# Antibody Fv variants against the MerR helix-turn-helix domain

The target is the HTH merR-type domain of the mercuric resistance operon regulatory protein from Shigella flexneri.

Target sequence: NLTIGVFAKAAGVNVETIRFYQRKGLLREPDKPYGSIRRYGEADVVRVKFVKSAQRLGFSLDEIAELLRL

Starting Fv, with heavy and light chains each numbered sequentially: VH: QVQLVQSGAEVKKPGASVKVSCKAFGYTFTYYMIHWVRQAPGQGLEWVGWILSKSGRTNYAQKFQGRVTMTRDTSISTAYMELSRLRSDDTAVYYCARSDGPYFALDIWGQGTMVTVSS VL: DIQMTQSPSSVSASVGDRVTIACRASESIGIALNWYQQRPGKAPQLLIYAASTLQSGVPSRFSGSGSGTDFTLTINSLQPEDFATYYCQQGLGTTLTFGGGTKLEIK

Predicted starting complex, target first:
């Protein structure tokens, strides 16, 4: 269970990249029950690394959404 | 029921090409990708590449670049793998398999297609 | 490319034994590790995905563990039908790599 800053470091991206992927629907945004902090897990790290790797190979965000069944 | 059904065995001579088909049943073909994996007799599994069923974009293992072409026909829910300039060490069972979720987990496999390359 | 090394290449064990198979990645793959069983003459079947998640229909005597570079498949109380070859496979990024396989033989 990672905070967004720790999550970004584990995934090798900055926090704004995480937010961008969330805005594009490529990464879930975890629930935030009562004033607690959003938490991220190992599945989220794998997802972000996948998206980053696919972009590096020249895949569009739409193609990446296909790979993720979004 | 969900399944992948492949075309029958092929015997080819060195230098020829082979095209194997993989027809999907029981699921929405365009929601998944299709991988091709081969296994030479007595050997392990070797990934050949994958194709996005919806868009047709492909990604091939470096070893097969320039010799393999993967295509699909969404109207009949069928994927194809064509391997050219065959040589004897291409003799193998060729499987198609679909991805299960974001980990590239291959959750449904075809029955395999034996391709024998002999002079 | 990420190399996957399995050990041992073969193992002999008796029905009822606990068997452990190891898989090592050449660099961290997080939990992007899947396990397959292949019985002689058959296509592989998915056993475990995301390092530790059991595929539907797989007996609970199978379990997976690990993250990063070191992963383990464990079969508790080995059954005769478990006589097969087992493969690990990394699924990080956009390419796939299989381990060399571990052949499980029953004594």
């Amino acid at each position: 269970n990672l905070t967004i800053g720790v999550f970004a470091k584990a995934a090798g991206v900055n926090v704004e990249t995480i937010r961008f992927y969330q805005r594009k629907g490529l990464l879930r945004e975890p629930d935030k029950p009562y004033g607690s902090i959003r938490r991220y897990g190992e599945a989220d790290v794998v997802r972000v690394k996948f998206v980053k790797s696919a972009q590096r190979l020249g895949f569009s965000l739409d193609e990446i959404a296909e790979l993720l069944r979004l | 029921q969900v399944q992948l059904v492949q075309s029958g065995a092929e015997v080819k001579k060195p230098g020829a090409s082979v095209k194997v088909s993989c027809k999907a049943f029981g699921y929405t073909f365009t929601y998944y990708m299709i991988h091709w994996v081969r296994q030479a007799p007595g050997q392990g599994l070797e990934w050949v590449g994958w194709i996005l069923s919806k868009s047709g974009r492909t990604n091939y293992a470096q070893k097969f670049q320039g010799r393999v072409t993967m295509t699909r026909d969404t109207s009949i829910s069928t994927a194809y793998m064509e391997l050219s300039r065959l040589r004897s060490d291409d003799t193998a069972v060729y499987y198609c398999a679909r991805s299960d979720g974001p980990y590239f987990a291959l959750d449904i496999w075809g029955q395999g297609t034996m391709v024998t390359v002999s002079s | 490319d990420i190399q996957m090394t399995q050990s041992p290449s073969s193992v002999s064990a008796s029905v009822g034994d606990r068997v452990t198979i190891a898989c090592r990645a050449s660099e961290s793959i997080g939990i992007a590790l899947n396990w397959y069983q292949q019985r002689p003459g058959k296509a592989p079947q998915l056993l475990i995905y995301a390092a530790s998640t059991l595929q539907s229909g797989v007996p609970s005597r199978f379990s997976g563990s690990g993250s990063g570079t070191d992963f383990t498949l464990t079969i508790n109380s080995l059954q005769p039908e478990d006589f097969a070859t087992y493969y690990c496979q990394q699924g990080l990024g956009t390419t796939l790599t299989f381990g060399g396989g571990t052949k499980l033989e029953i004594k």

Every structure and effect described here comes from computational prediction, and none has been confirmed by experiment.

Mutant 1. The change is heavy Arg57Asn, in CDR-H2, where the arginine lies against target Phe59 and forms a salt bridge with target Glu63. Computed binding goes down, and the starting design remains the parent sequence. The mutant cannot be placed reliably on the target, so there are no contacts to explain the loss.

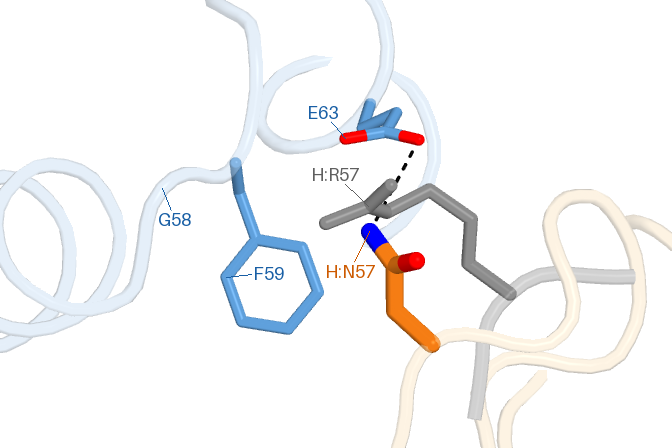
Heavy Arg57Asn, with the old side chain in gray, the new one in orange, and target Gly58, Phe59 and Glu63 in blue. The close-ups each come from a single predicted structure, whose polar contacts are dashed; a bond that most other predictions lack is treated as absent in the text.

Mutant 2. Heavy Arg57Ile replaces the same arginine beside target Phe59 and Glu63. The predicted effect is neutral, and the parent sequence stays. Isoleucine rests on target Gly58 and Phe59, which suggests that nonpolar contact with this loop can stand in for the salt bridge.

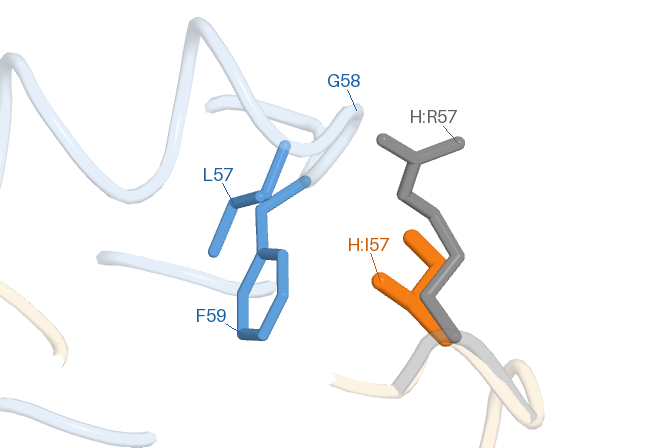
Heavy Arg57Ile near target Leu57, Gly58 and Phe59, with the old binder superimposed on the new pose.

Mutant 3. Heavy Arg57Tyr, again at target Phe59 and Glu63, is paired with light Ile29Lys, at a CDR-L1 position with no consistent target contact. This mutant is a poorer predicted binder and is dropped. Its modelled placement is uncertain, and the loss cannot be assigned to either change.

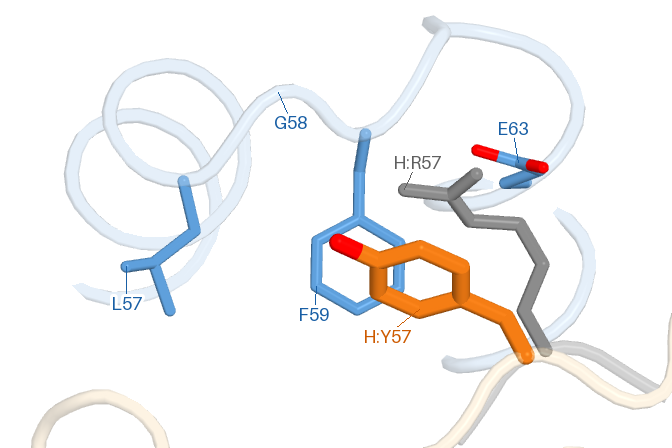
Heavy Arg57Tyr beside target Leu57, Gly58, Phe59 and Glu63.

Mutant 4. Heavy Lys54Arg alters a CDR-H2 residue touching target Glu66, while light Ile29Trp enlarges one with no regular target partner. Computed binding is about level, so neither is kept. The arginine forms a salt bridge with target Glu66, and the tryptophan reaches target Lys49 as light Leu92 loses it. Part of the apparent gain may simply be one contact traded for another.

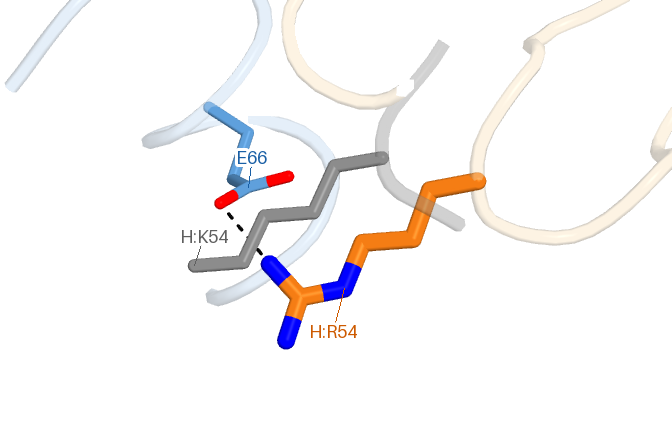
Heavy Lys54Arg next to target Glu66.

Mutant 5. Light Ala32Trp puts a large ring system in CDR-L1, where alanine meets target Val46. The predicted effect is negative, and alanine stays. No dependable structure emerges, so crowding against the target helix is only a possible explanation.

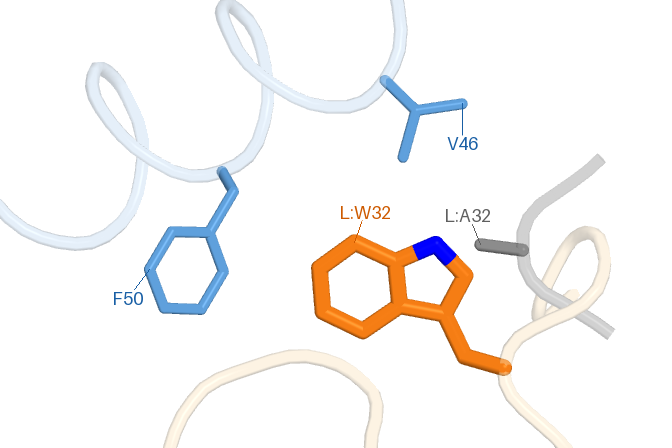
Light Ala32Trp with target Val46 and Phe50.

Mutant 6. In CDR-L3, light Leu92Lys replaces a leucine lying against target Lys49. Computed binding goes down and the change is discarded. The complex is too uncertain to inspect, though a positive charge beside a target lysine would plausibly be unfavorable.

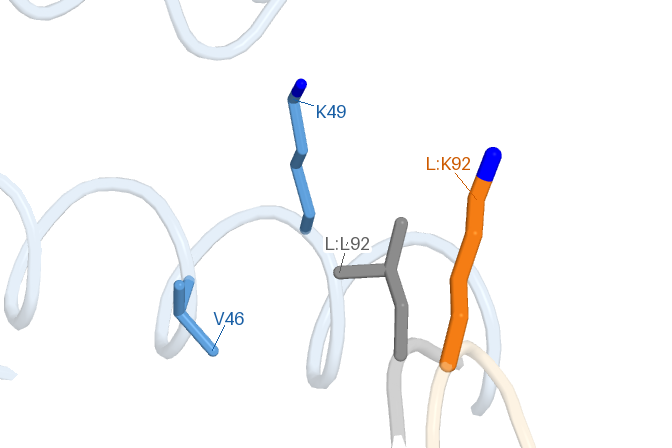
Light Leu92Lys near target Val46 and Lys49.

Mutant 7. Heavy Leu52Tyr changes a CDR-H2 residue in contact with target Phe59, Glu63 and Leu67. Computed binding goes up sharply, and this mutant becomes the parent sequence. Tyrosine keeps the same three partners, probably filling the space among them more fully. Elsewhere, heavy Tyr31 gains a backbone hydrogen bond to target Arg69, heavy Met33 reaches target Phe59 and heavy Asp100 meets target Leu67, while heavy Lys54 leaves target Glu66.

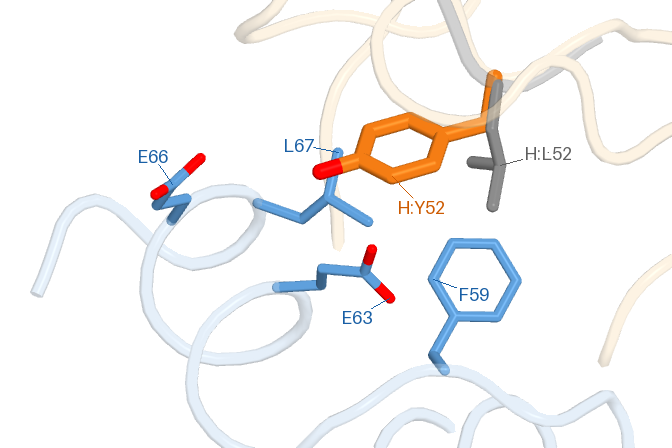
Heavy Leu52Tyr among target Phe59, Glu63, Glu66 and Leu67, with the old binder superimposed on the new pose.

Mutant 8. Heavy Met33Phe is in CDR-H1, where methionine touches target Phe59 and Leu67. The result is a better predicted binder, and the change is carried forward. The ring holds both contacts and adds target Phe50, although heavy Asp100 loses target Leu67. An aromatic side chain seems well suited to spanning these three hydrophobic residues.

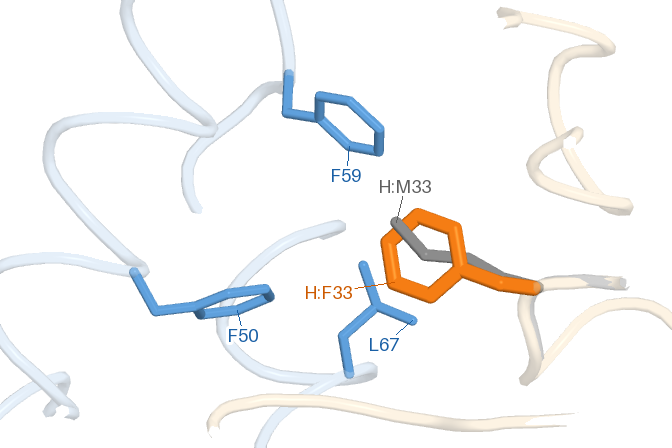
Heavy Met33Phe with target Phe50, Phe59 and Leu67.

Mutant 9. Heavy Pro102Phe replaces a CDR-H3 proline that sits among target Val46, Arg47, Phe50 and Leu68. The predicted effect is strongly negative, so proline is retained. Of those four partners, phenylalanine keeps only Leu68. Heavy Phe33 also loses target Phe50 and heavy Tyr52 loses target Glu63, while a few contacts form elsewhere. The compact proline likely both fits this site and holds the loop in shape.

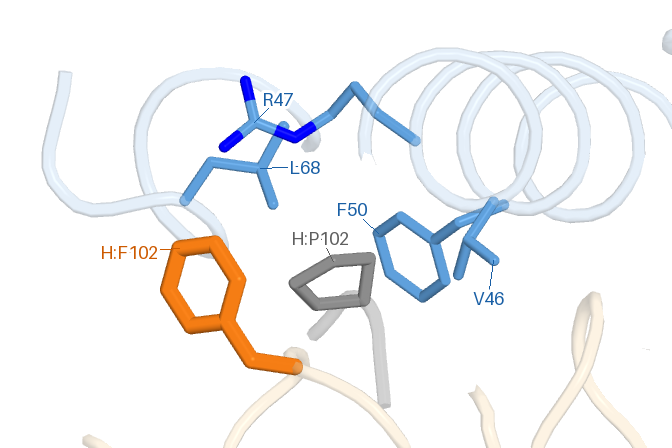
Heavy Pro102Phe beside target Val46, Arg47, Phe50 and Leu68.

Mutant 10. Heavy Asp100Lys reverses a CDR-H3 charge that pairs with target Arg69, and light Gly30Tyr adds a side chain where CDR-L1 only grazes target Glu42. Computed binding goes up, and both changes enter the parent sequence. The lysine takes over a salt bridge to target Glu66 from heavy Lys54, hydrogen bonds to the backbone of target Glu66 and Arg69, and lies along target Leu67 and Arg69. The tyrosine covers target Glu42, Val45, Val46 and Lys49 and hydrogen bonds to the backbone of target Ala10. Either change, or both, could account for the gain.

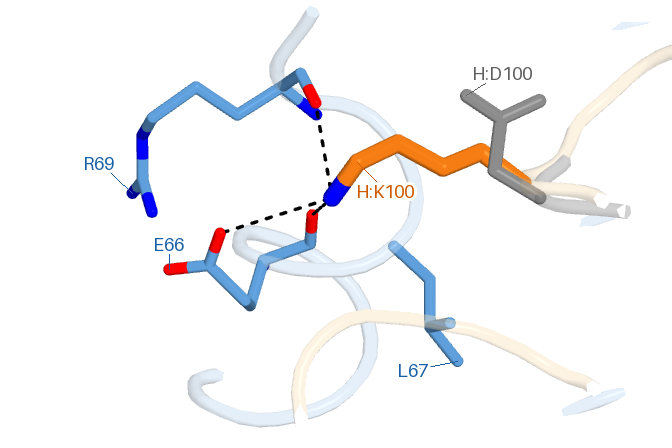
Heavy Asp100Lys with target Glu66, Leu67 and Arg69.

Mutant 11. Light Tyr30Leu replaces the ring that covers target Glu42, Val45, Val46 and Lys49 and bonds to target Ala10. Computed binding holds roughly steady, and tyrosine stays. Leucine covers the same four residues without the hydrogen bond, and light Ser67 regains one to target Glu42. The bond to target Ala10 therefore appears dispensable.

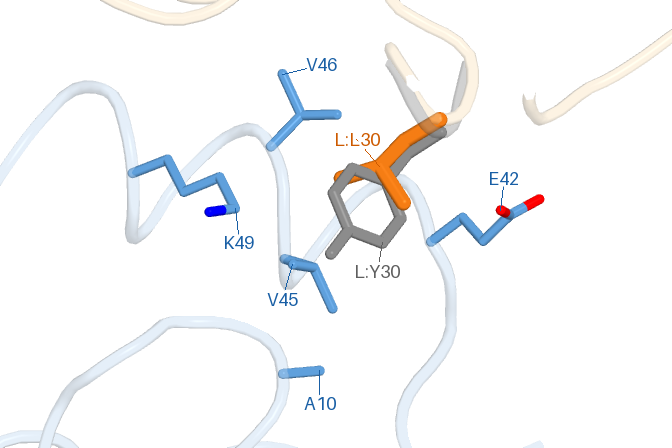
Light Tyr30Leu near target Ala10, Glu42, Val45, Val46 and Lys49.

Mutant 12. Heavy Lys100Tyr replaces the lysine engaging target Glu66, Leu67 and Arg69, and light Ile31Tyr alters a CDR-L1 contact with target Glu42 and Ala43. This is a much poorer predicted binder, and neither change is kept. Light Tyr31 adds target Val46, but heavy Tyr100 touches only target Leu70, and heavy Gly101 loses its backbone hydrogen bond with target Leu67. A loosened CDR-H3 is a plausible cause, though the light chain change may contribute.

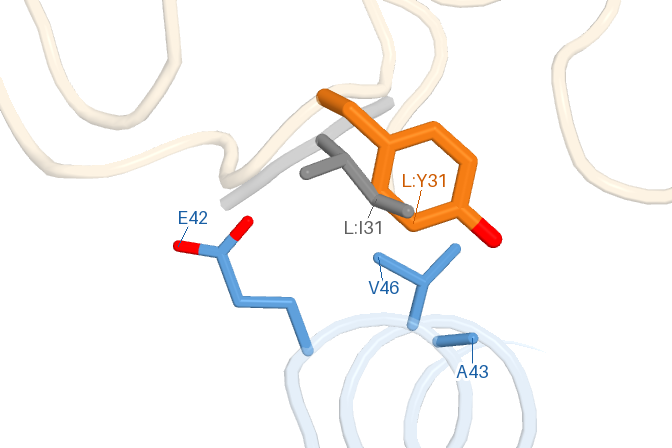
Light Ile31Tyr beside target Glu42, Ala43 and Val46.

Mutant 13. Heavy Tyr52Asn puts a small polar residue in place of the ring contacting target Phe59, Glu63 and Leu67. Computed binding goes down steeply, leaving the parent sequence as it is. Asparagine reaches only target Phe59, and light Tyr30 loses its bond to target Ala10. Together with mutant 7, this suggests that the site favors a large ring.

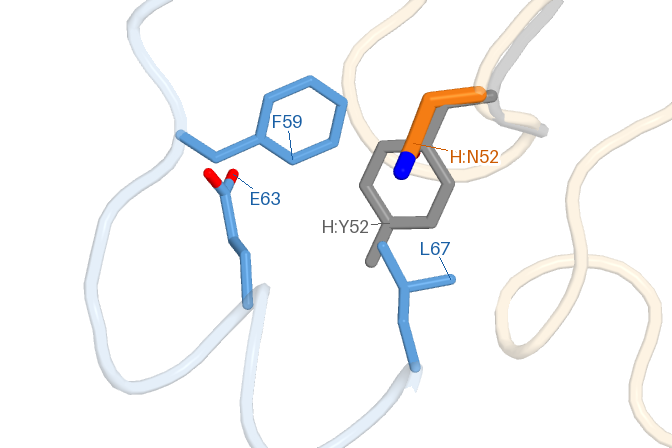
Heavy Tyr52Asn with target Phe59, Glu63 and Leu67.

Mutant 14. Heavy Tyr31Asp changes a CDR-H1 residue resting on target Glu66, and heavy Tyr52Ser removes the ring at target Phe59, Glu63 and Leu67. The predicted effect is negative, and both tyrosines stay. Serine retains only target Phe59, the aspartate sits near the like charge of target Glu66, and heavy Lys100 loses its salt bridge. Reduced packing and repulsion may both matter, but the contacts do not explain why the loss is smaller than in mutant 13.

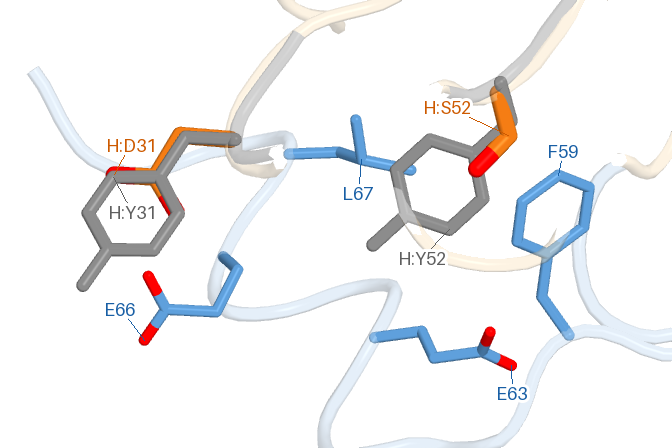
Heavy Tyr52Ser and Tyr31Asp near target Phe59, Glu63, Glu66 and Leu67.

Mutant 15. Light Thr94Leu is in CDR-L3, where threonine touches target Ser53 and Leu57. The mutant is a comparable predicted binder and is not adopted. Leucine adds target Phe50 and Ala54, while heavy Phe104 loses target Phe50. The two binder residues may be competing for the same surface.

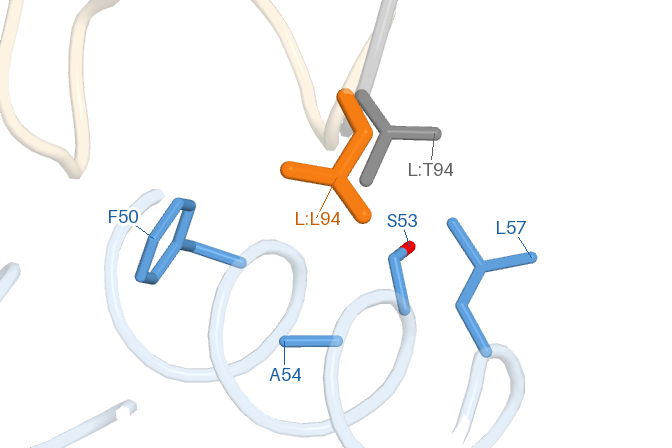
Light Thr94Leu among target Phe50, Ser53, Ala54 and Leu57.

Mutant 16. Heavy Gly101Arg and heavy Phe104Tyr both fall in CDR-H3, where the glycine shares a backbone hydrogen bond with target Leu67 and the phenylalanine meets target Phe50. The pair has a large negative predicted effect and is dropped. Arginine still bonds to the backbone of target Leu67 and touches target Leu70, and tyrosine stays on target Phe50. Among other shifts, heavy Tyr52 loses target Glu63 and heavy Lys100 loses its bond to the backbone of target Glu66. Added bulk may displace these neighbors, but neither change is tested alone.

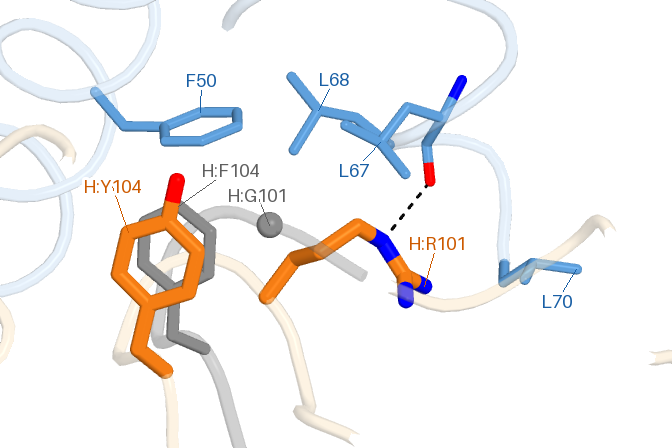
Heavy Gly101Arg and Phe104Tyr with target Phe50, Leu67, Leu68 and Leu70.

Mutant 17. Heavy Phe33Met restores the starting residue where the ring spans target Phe50, Phe59 and Leu67. Computed binding goes down, so phenylalanine remains. Methionine keeps target Phe59 and Leu67 but misses Phe50. This mirrors mutant 8 and supports the inference that reaching all three matters.

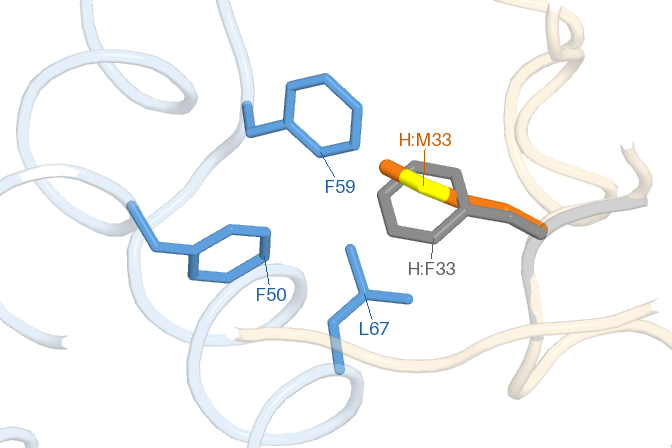
Heavy Phe33Met beside target Phe50, Phe59 and Leu67.

Mutant 18. Heavy Lys100Val puts a short nonpolar side chain where lysine engages target Glu66, Leu67 and Arg69. The mutant is a poorer predicted binder, and lysine is kept. Valine touches only target Leu70, and heavy Lys54 picks up the salt bridge to target Glu66. With no accompanying change, this points to the reach and charge of heavy Lys100 being useful in their own right.

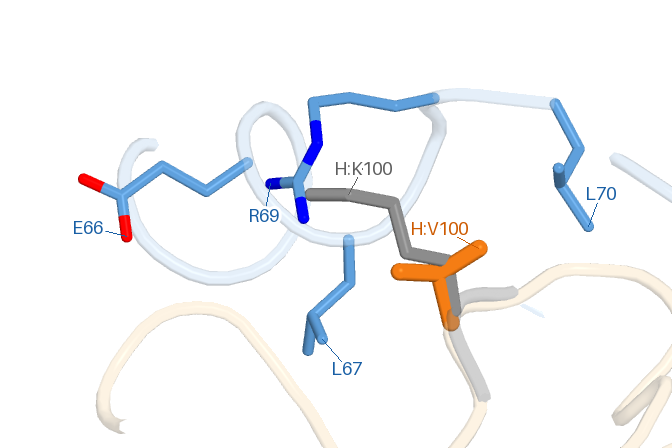
Heavy Lys100Val near target Glu66, Leu67, Arg69 and Leu70.

The best design overall is mutant 10, which carries heavy Met33Phe, Leu52Tyr and Asp100Lys together with light Gly30Tyr. It is a far better predicted binder than the starting design, and its interface is modelled with confidence.

Final sequence: VH: QVQLVQSGAEVKKPGASVKVSCKAFGYTFTYYFIHWVRQAPGQGLEWVGWIYSKSGRTNYAQKFQGRVTMTRDTSISTAYMELSRLRSDDTAVYYCARSKGPYFALDIWGQGTMVTVSS VL: DIQMTQSPSSVSASVGDRVTIACRASESIYIALNWYQQRPGKAPQLLIYAASTLQSGVPSRFSGSGSGTDFTLTINSLQPEDFATYYCQQGLGTTLTFGGGTKLEIK

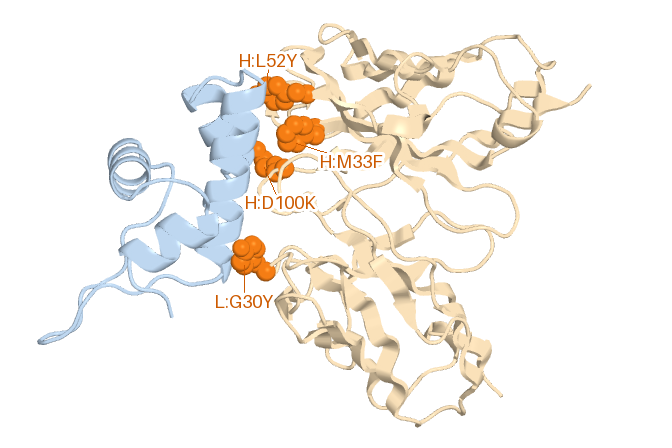
The whole final complex, with the target in pale blue, the binder in pale orange and the side chains that differ from the start as orange spheres.

Against this target, the predictions favor aromatic side chains over the hydrophobic surface formed by target Phe50, Phe59 and Leu67, with tyrosine at heavy 52 and phenylalanine at heavy 33. In CDR-H3 they favor a long, positive lysine at heavy 100, reaching target Glu66 and the nearby backbone, and a compact proline at heavy 102. Keeping heavy Gly101 and Phe104 is also favored, although they are tested only as a pair.

There is more latitude elsewhere. Arginine or isoleucine at heavy 57, tyrosine or leucine at light 30, and threonine or leucine at light 94 give similar computed binding, so an extra contact is not necessarily a gain. The predictions disfavor small polar residues at heavy 52, asparagine at heavy 57, valine at heavy 100, bulky rings at heavy 102 or light 32, and a lysine at light 92 beside target Lys49.